The target was a helix-turn-helix transcriptional regulator from Cyanophyceae.

Target sequence: MVEIAKVINISPTYFASLFKRATGISPHQYVIKQRVERAKMLLSKTDLAIANIALELGFSSQSHLTQQFKRFTGMTPKQVRPSS

Starting minibinder sequence: SEEQIEKLFEKAEKAENPEEIAFILFAIVLLIYLPKILKYGKTRKELKKVRKAAKKKMKKAYRKIVELINKIESGKMSKEEAIKEFRKFLKSQ

This is the structural model for those sequences.
């Protein structure tokens, strides 16, 4: 994001402000949202442990993934995974 | 400039994750429309009309970005197809 703002000769702060005004969320929140979408995909399509999904996608911990996942989807990773 | 826009499209084609593609496409939109929103030197009436039109086109463009990124993430569209579609969208505006 910082590199991209530099390419178009505006400050990263101004870029982030315009992005948030246009999309409703900051660039940082958008990255986290995209990581949550990837986690949803892995939860439904694989048997990877939730802790491993968190590390693979760049969350600092399983707890961090769980917090952000619930924030964006309303459910925890355990709740969305099939009961078996 | 057209040169900067093409350089940014090349960056988008090399980007591996959807959020980076989204940021690059948004930067392209800003290059095209932000100067029109900030422009001076026209009559007050013409300036308002140009700014309003540019804001409308920016809004449509970011909605298109969101649509295309969602398709990439759901597997409905490849990255390459999405970037080509966005180029076509911009030319039609």
């Amino acid at each position: 994001m910082v590199e991209i703002a530099k390419v178009i000769n505006i400050s990263p702060t101004y870029f982030a402000s315009l992005f948030k005004r246009a999309t409703g969320i900051s660039p940082h929140q958008y990255v986290i949202k995209q990581r949550v979408e990837r986690a949803k995909m892995l939860l439904s399509k694989t048997d990877l442990a939730i802790a491993n999904i968190a590390l693979e996608l760049g969350f600092s911990s399983q707890s961090h993934l769980t917090q952000q996942f619930k924030r964006f989807t309303g459910m925890t990773p355990k709740q969305v995974r099939p009961s078996s | 400039s057209e040169e900067q826009i093409e350089k940014l499209f090349e960056k988008a084609e090399k980007a591996e994750n959807p959020e980076e593609i989204a940021f690059i496409l948004f930067a392209i939109v800003l290059l095209i429309y932000l100067p029109k929103i900030l422009k001076y030197g026209k009559t007050r009436k013409e300036l308002k009309k140009v700014r309003k039109a540019a804001k409308k086109k920016m809004k449509k463009a970011y909605r298109k970005i969101v649509e295309l990124i969602n398709k990439i993430e759901s597997g409905k569209m490849s990255k390459e197809e999405a970037i080509k579609e966005f180029r076509k969208f911009l030319k039609s505006q």

All structures and binding effects described here were computed, not measured.

The first mutant, E19L+L34R, was predicted to impair binding relative to the starting design, which served as the reference. Both substitutions lay in binder helix 2. E19 had rested against target Y30, V31 and Q34 and formed a salt bridge with target R38, while L34 had touched target L18. The mutant could not be placed reliably on the target. Losing the charge pair or bringing arginine beside a nonpolar residue could each have been responsible.

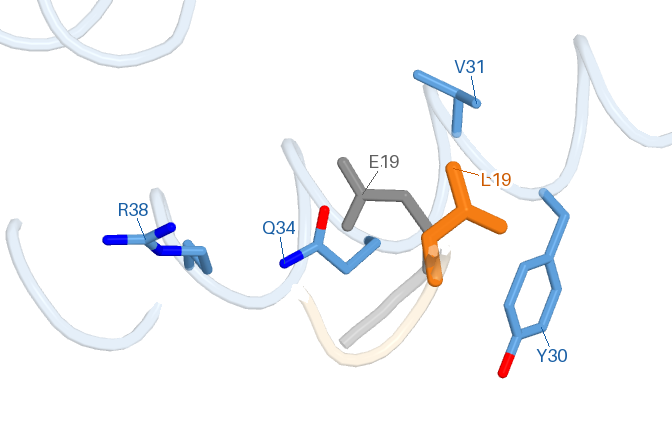
E19L is shown with target Y30, V31, Q34 and R38, with the old side chain gray, the new one orange and target residues blue. Only one of the repeated predictions is pictured each time, with dashes for its possible hydrogen bonds; the text goes by what most predictions agree on, which may be fewer bonds.

F23L+I69T was expected to be a far weaker binder. F23, in helix 2, had lain against target M1, F19, P27, Y30 and V31, whereas I69, in helix 3, had only grazed target Y30 and Q34. No dependable model of the complex emerged. Removing an aromatic ring from so broad a hydrophobic patch seemed the likelier cause, although the substitutions were not tested separately.

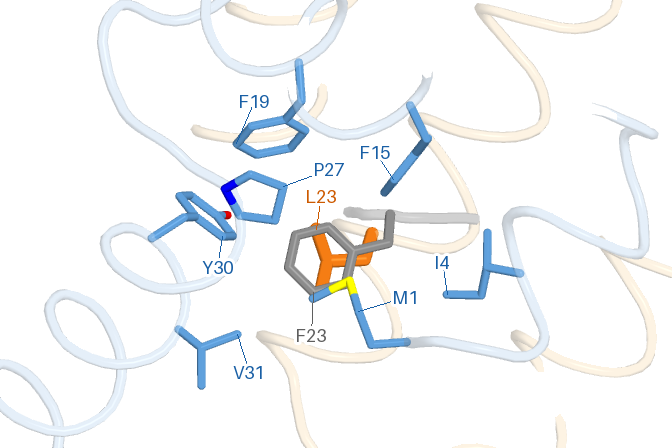
F23L is shown among target M1, F19, P27, Y30 and V31.

Combining E20G+Y62F was predicted to impair binding severely. E20 in helix 2 had made only marginal contact with target I4, and Y62 in helix 3 had leaned on target A22. The mutant's placement was uncertain, and these modest contacts did not explain so large an effect. Glycine may have destabilized helix 2, or the tyrosine hydroxyl may have mattered.

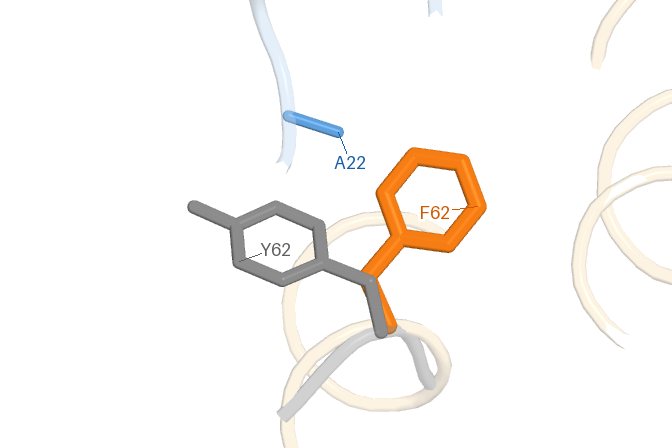
Y62F appears beside target A22, with the mutant laid onto the reference pose.

With A22Y+E73T, the design was expected to be a stronger binder. In helix 2, binder A22 had reached only target Y30, but tyrosine engaged target F19 as well. In helix 3, E73 had brushed target Q34 and M41, and threonine kept just the light contact with Q34. The added aromatic packing plausibly supplied the gain, though a contribution from E73T could not be excluded. This mutant became the reference.

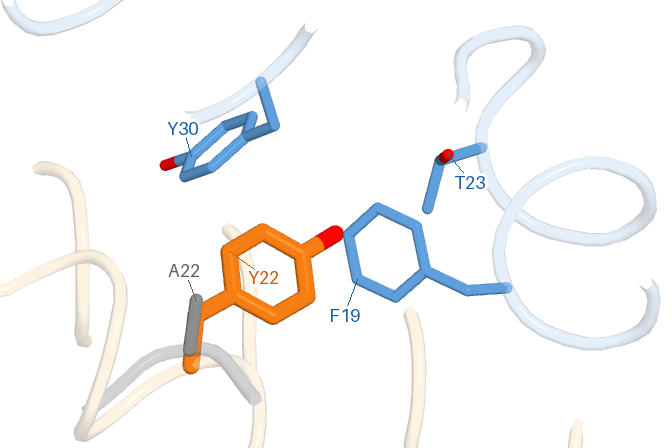
A22Y is shown with target F19, T23 and Y30.

L8F+Y22P was predicted to impair binding. In helix 1, L8 had touched target V7, and phenylalanine extended to target I8 too. Proline at binder position 22 kept target Y30 but gave up F19. Nearby, binder E19 exchanged target Y30 and Q34 for packing and a salt bridge with R35, and binder F23 traded target Y30 for F15. Proline both removed a ring and probably strained helix 2, which may have outweighed any benefit from L8F.

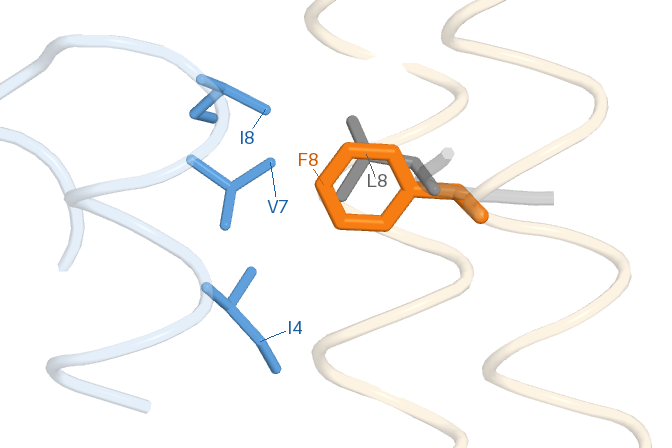
L8F is drawn alongside target I4, V7 and I8.

The mutant P18Y+E19Q was expected to be a much weaker binder. In helix 2, P18 had scarcely touched target R38, the salt-bridge partner of binder E19. The new side chains could not be located with confidence. Glutamine has nearly the shape of glutamate but no charge, so the result was consistent with a need for the salt bridge, although replacing proline with a bulky ring could also have been costly.

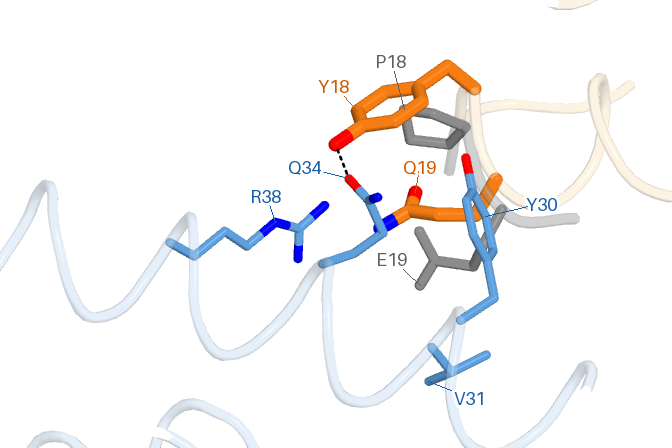
P18Y+E19Q is shown with target Y30, V31, Q34 and R38.

The pair L8M+E20I was predicted to impair binding greatly. L8 in helix 1 had sat against target V7, and E20 in helix 2 had skimmed target I4. Both replacements were hydrophobic, like those target residues, yet the mutant had no reliable binding orientation. The earlier contacts offered no clear explanation.

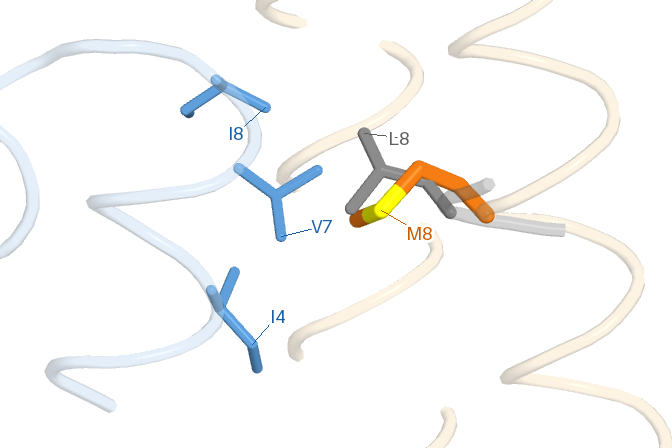
L8M appears next to target I4, V7 and I8.

A weaker binder was expected from F23A+F26V, both in helix 2. In the reference, F23 had contacted target F19, P27, Y30 and V31, and F26 had covered target F15, L18, F19 and A22. The mutant sat differently on the target, with A23 against target L18 and V26 against target F15. The smaller side chains apparently could not fill the hydrophobic surface that had held the rings in place.

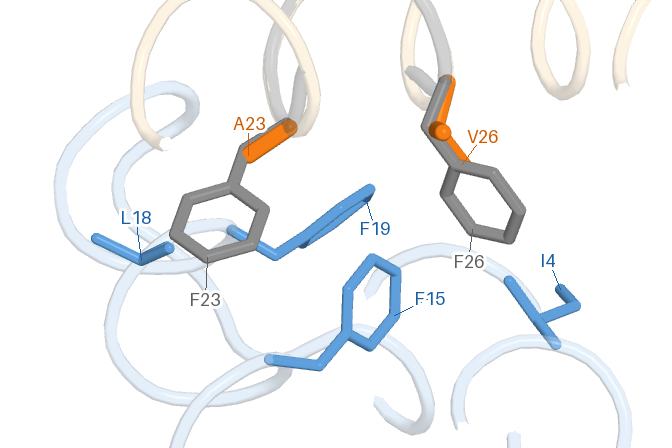
F23A+F26V is shown with target I4, F15, L18 and F19, with the old binder laid onto the new pose.

K7R+F26V was predicted to impair binding sharply. K7 in helix 1 had lain along target V7, and arginine preserved its charge and long aliphatic stem. Valine, however, removed the ring that had met target F15, L18, F19 and A22. No trustworthy complex was obtained, but suspicion fell mainly on F26V, because valine is short and its branching is poorly suited to a helix.

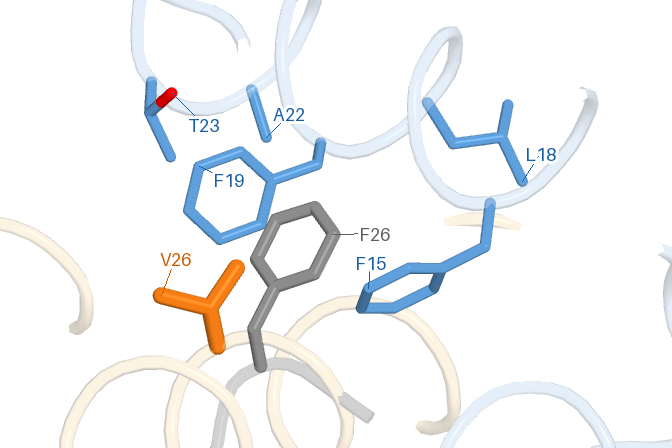
F26V is drawn with target F15, L18, F19, A22 and T23.

The helix 2 mutant E20R+F26Y was expected to be a far weaker binder. It reversed the charge at a position just touching target I4 and added a hydroxyl to the ring beside target F15, L18, F19 and A22. Its position on the target was unresolved. Burying a hydroxyl without a hydrogen-bond partner is costly, which might explain the loss, though E20R could have shared the blame.

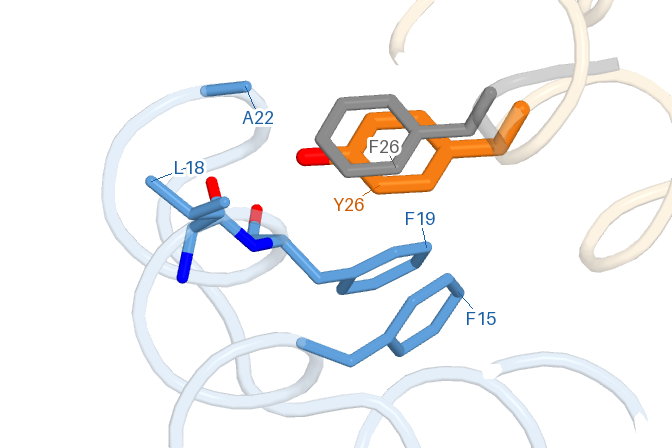
F26Y is shown among target F15, L18, F19 and A22.

Introducing I24R+A27L into helix 2 was predicted to impair binding severely. I24 had rested on target I4, and A27 on target I8. The binder adopted another orientation, in which R24 had no persistent partner and L27 met target A22. A charge facing target I4, or extra bulk facing target I8, may have prevented the helix from lying in its former place.

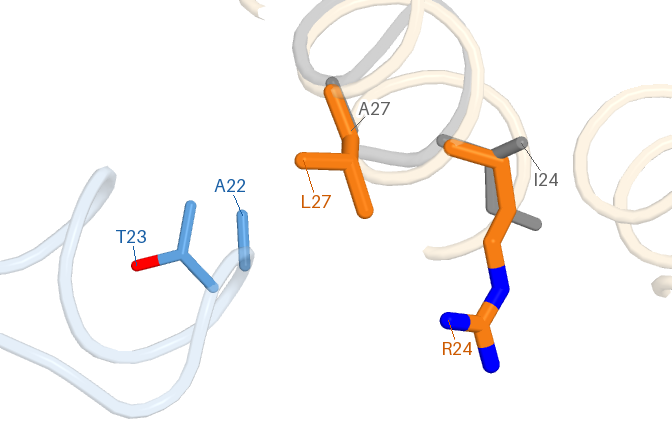
I24R+A27L appears with target A22 and T23, with the old binder laid onto the new pose.

F23M+A27V, also in helix 2, was expected to give a much weaker binder. F23 had fitted against target F19, P27, Y30 and V31, and A27 against target I8, but the mutant's contacts could not be established. Flexible methionine may have been a poor stand-in for a flat ring, and valine may have crowded a site suited to alanine. Keeping both positions hydrophobic was not enough.

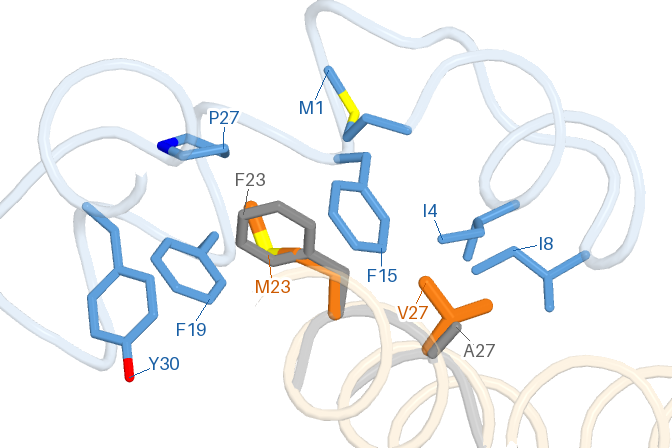
F23M+A27V is laid onto the reference pose near target I8, F19, P27 and Y30.

The substitutions E6D+E19K were predicted to impair binding. Neither acid at position 6 in helix 1 made lasting contact with the target. In helix 2, lysine replaced the glutamate that had paired with target R38, and the binder shifted to an arrangement that left K19 near the similarly charged target R21. The charge reversal was therefore the more probable cause.

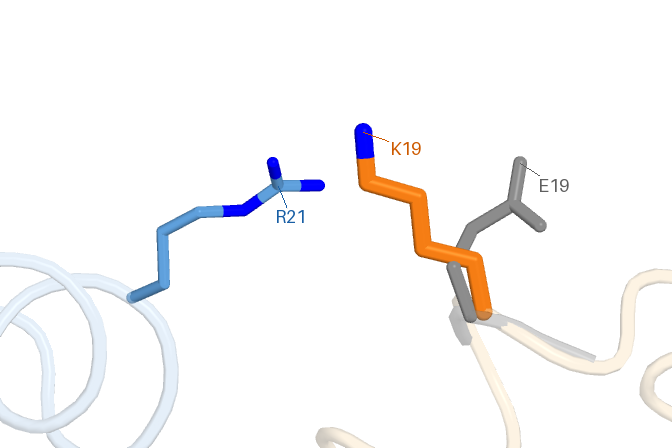
E19K is shown with target R21, with the old binder laid onto the new pose.

A far weaker binder was expected from N17Q+F26L. N17, in a binder loop, had only glanced off target R38, whereas F26 in helix 2 had nestled among target F15, L18, F19 and A22. The mutant could not be positioned with any certainty. Leucine is nonpolar and favors helices, so the result suggested that position 26 needed the size and flat face of phenylalanine, provided the loop substitution was as mild as it appeared.

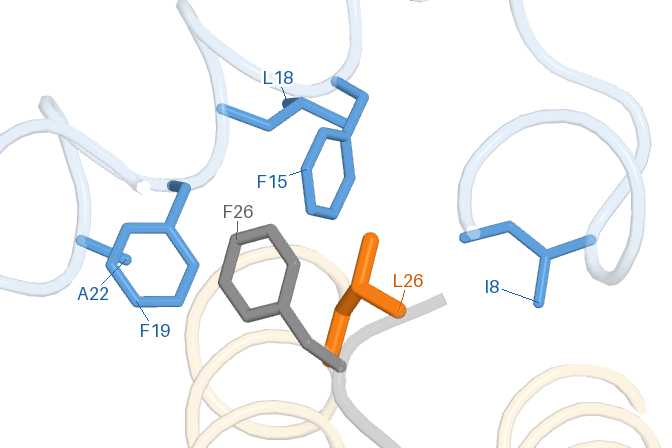
F26L is drawn among target I8, F15, L18, F19 and A22.

L30F+L31F was predicted to impair binding greatly. In helix 2, L30 had contacted target I8, F15 and L18, and L31 had also touched target I8. Modelling gave no convincing arrangement for the mutant. Adjacent rings may have been too bulky for this stretch of the interface, despite its hydrophobic character.

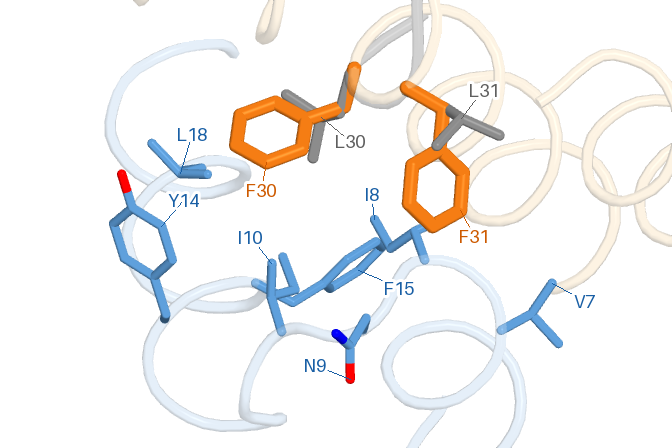
L30F+L31F is laid onto the reference pose beside target I8, Y14, F15 and L18.

The mutant K11M+L31A was predicted to improve binding. K11 in helix 1 had formed a salt bridge with target E3 and touched target V7, while methionine settled against target I4 instead. In helix 2, shortening L31 to alanine left only a faint contact with target I8. Binder Q4 also gained packing against target V7, and binder A27 lost its packing against target I8. Nonpolar contact with target I4 may have been worth more than the salt bridge, or the smaller residue 31 may have let the helices seat better. Both substitutions were carried into the new reference.

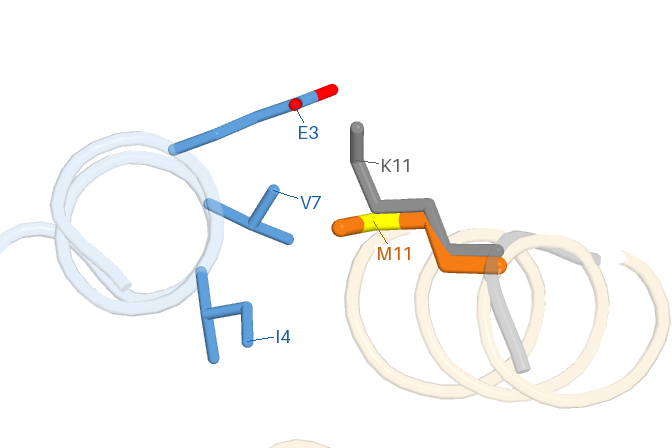
K11M is shown with target E3, I4 and V7.

N17L+V66G was expected to be a stronger binder. Leucine in the loop only brushed target R38, as asparagine had, and position 66 in helix 3 had no consistent target contact before or after. The contacts did not account for the improvement. The mutant became the reference, with both substitutions retained.

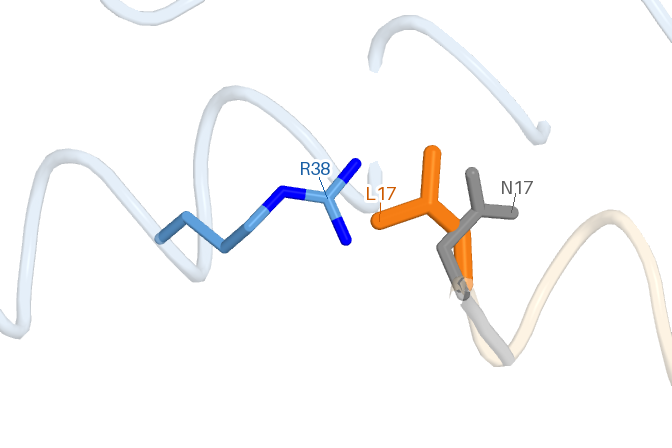
N17L appears beside target R38.

The helix 2 pair E20Y+F23L was predicted to impair binding. Position 20 swapped a light touch on target I4 for equally light ones on target V31 and R35. F23 had spanned target F15, F19, P27, Y30 and V31, but leucine reached only F19 and P27. This reduced coverage was the likely cause, in keeping with the other mutants that replaced F23, and the reference was unchanged.

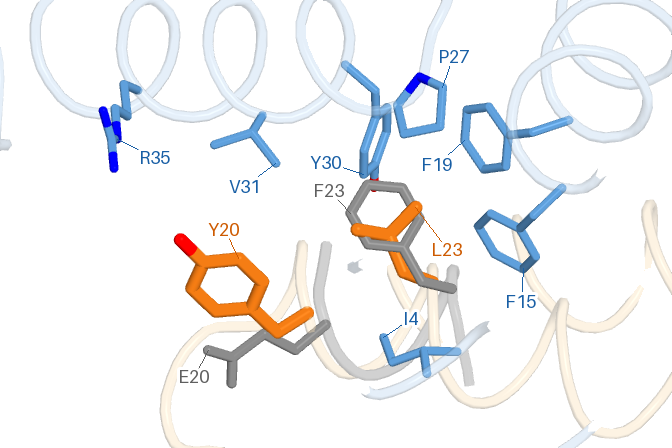
E20Y+F23L is shown with target I4, F15, F19, P27, Y30, V31 and R35.

The best design overall carried K11M+N17L+A22Y+L31A+V66G+E73T. It was expected to be a far stronger binder than the starting design, and its interface was modelled with confidence.

Final sequence: SEEQIEKLFEMAEKAELPEEIYFILFAIVLAIYLPKILKYGKTRKELKKVRKAAKKKMKKAYRKIGELINKITSGKMSKEEAIKEFRKFLKSQ

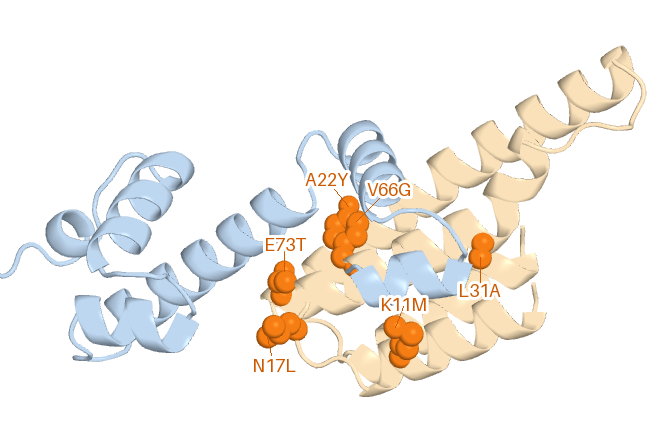
The final complex is shown with the target pale blue, the binder pale orange and side chains that differ from the start as orange spheres.

The predictions favored a binder that laid the hydrophobic face of helix 2 across target F15, L18, F19 and Y30, although the paired substitutions left each position's preference an inference. Phenylalanine was favored at binder positions 23 and 26, since every mutant that replaced either fared worse. Beside them, the best design used Y22 to reach target F19, T23 and Y30, and L30 to cover target I8, F15 and L18. An acidic side chain at binder position 19 complemented target R38.

Around this core, the predictions favored nonpolar M11 and I24 against target I4. Binder Q4, K7 and L8 surrounded target V7, with Q4 hydrogen-bonded to its backbone, and binder Y62 rested on target A22. Alanine sufficed at binder positions 27 and 31. The predictions argued against shrinking either central phenylalanine, adding a hydroxyl at binder position 26, neutralizing or reversing the charge at 19, placing a positive charge at 24, adding bulk at 27, 30 or 31, and introducing proline or glycine into helix 2. They also gave reason to keep binder E20, whose replacement always accompanied weaker predicted binding despite its slight contact with the target.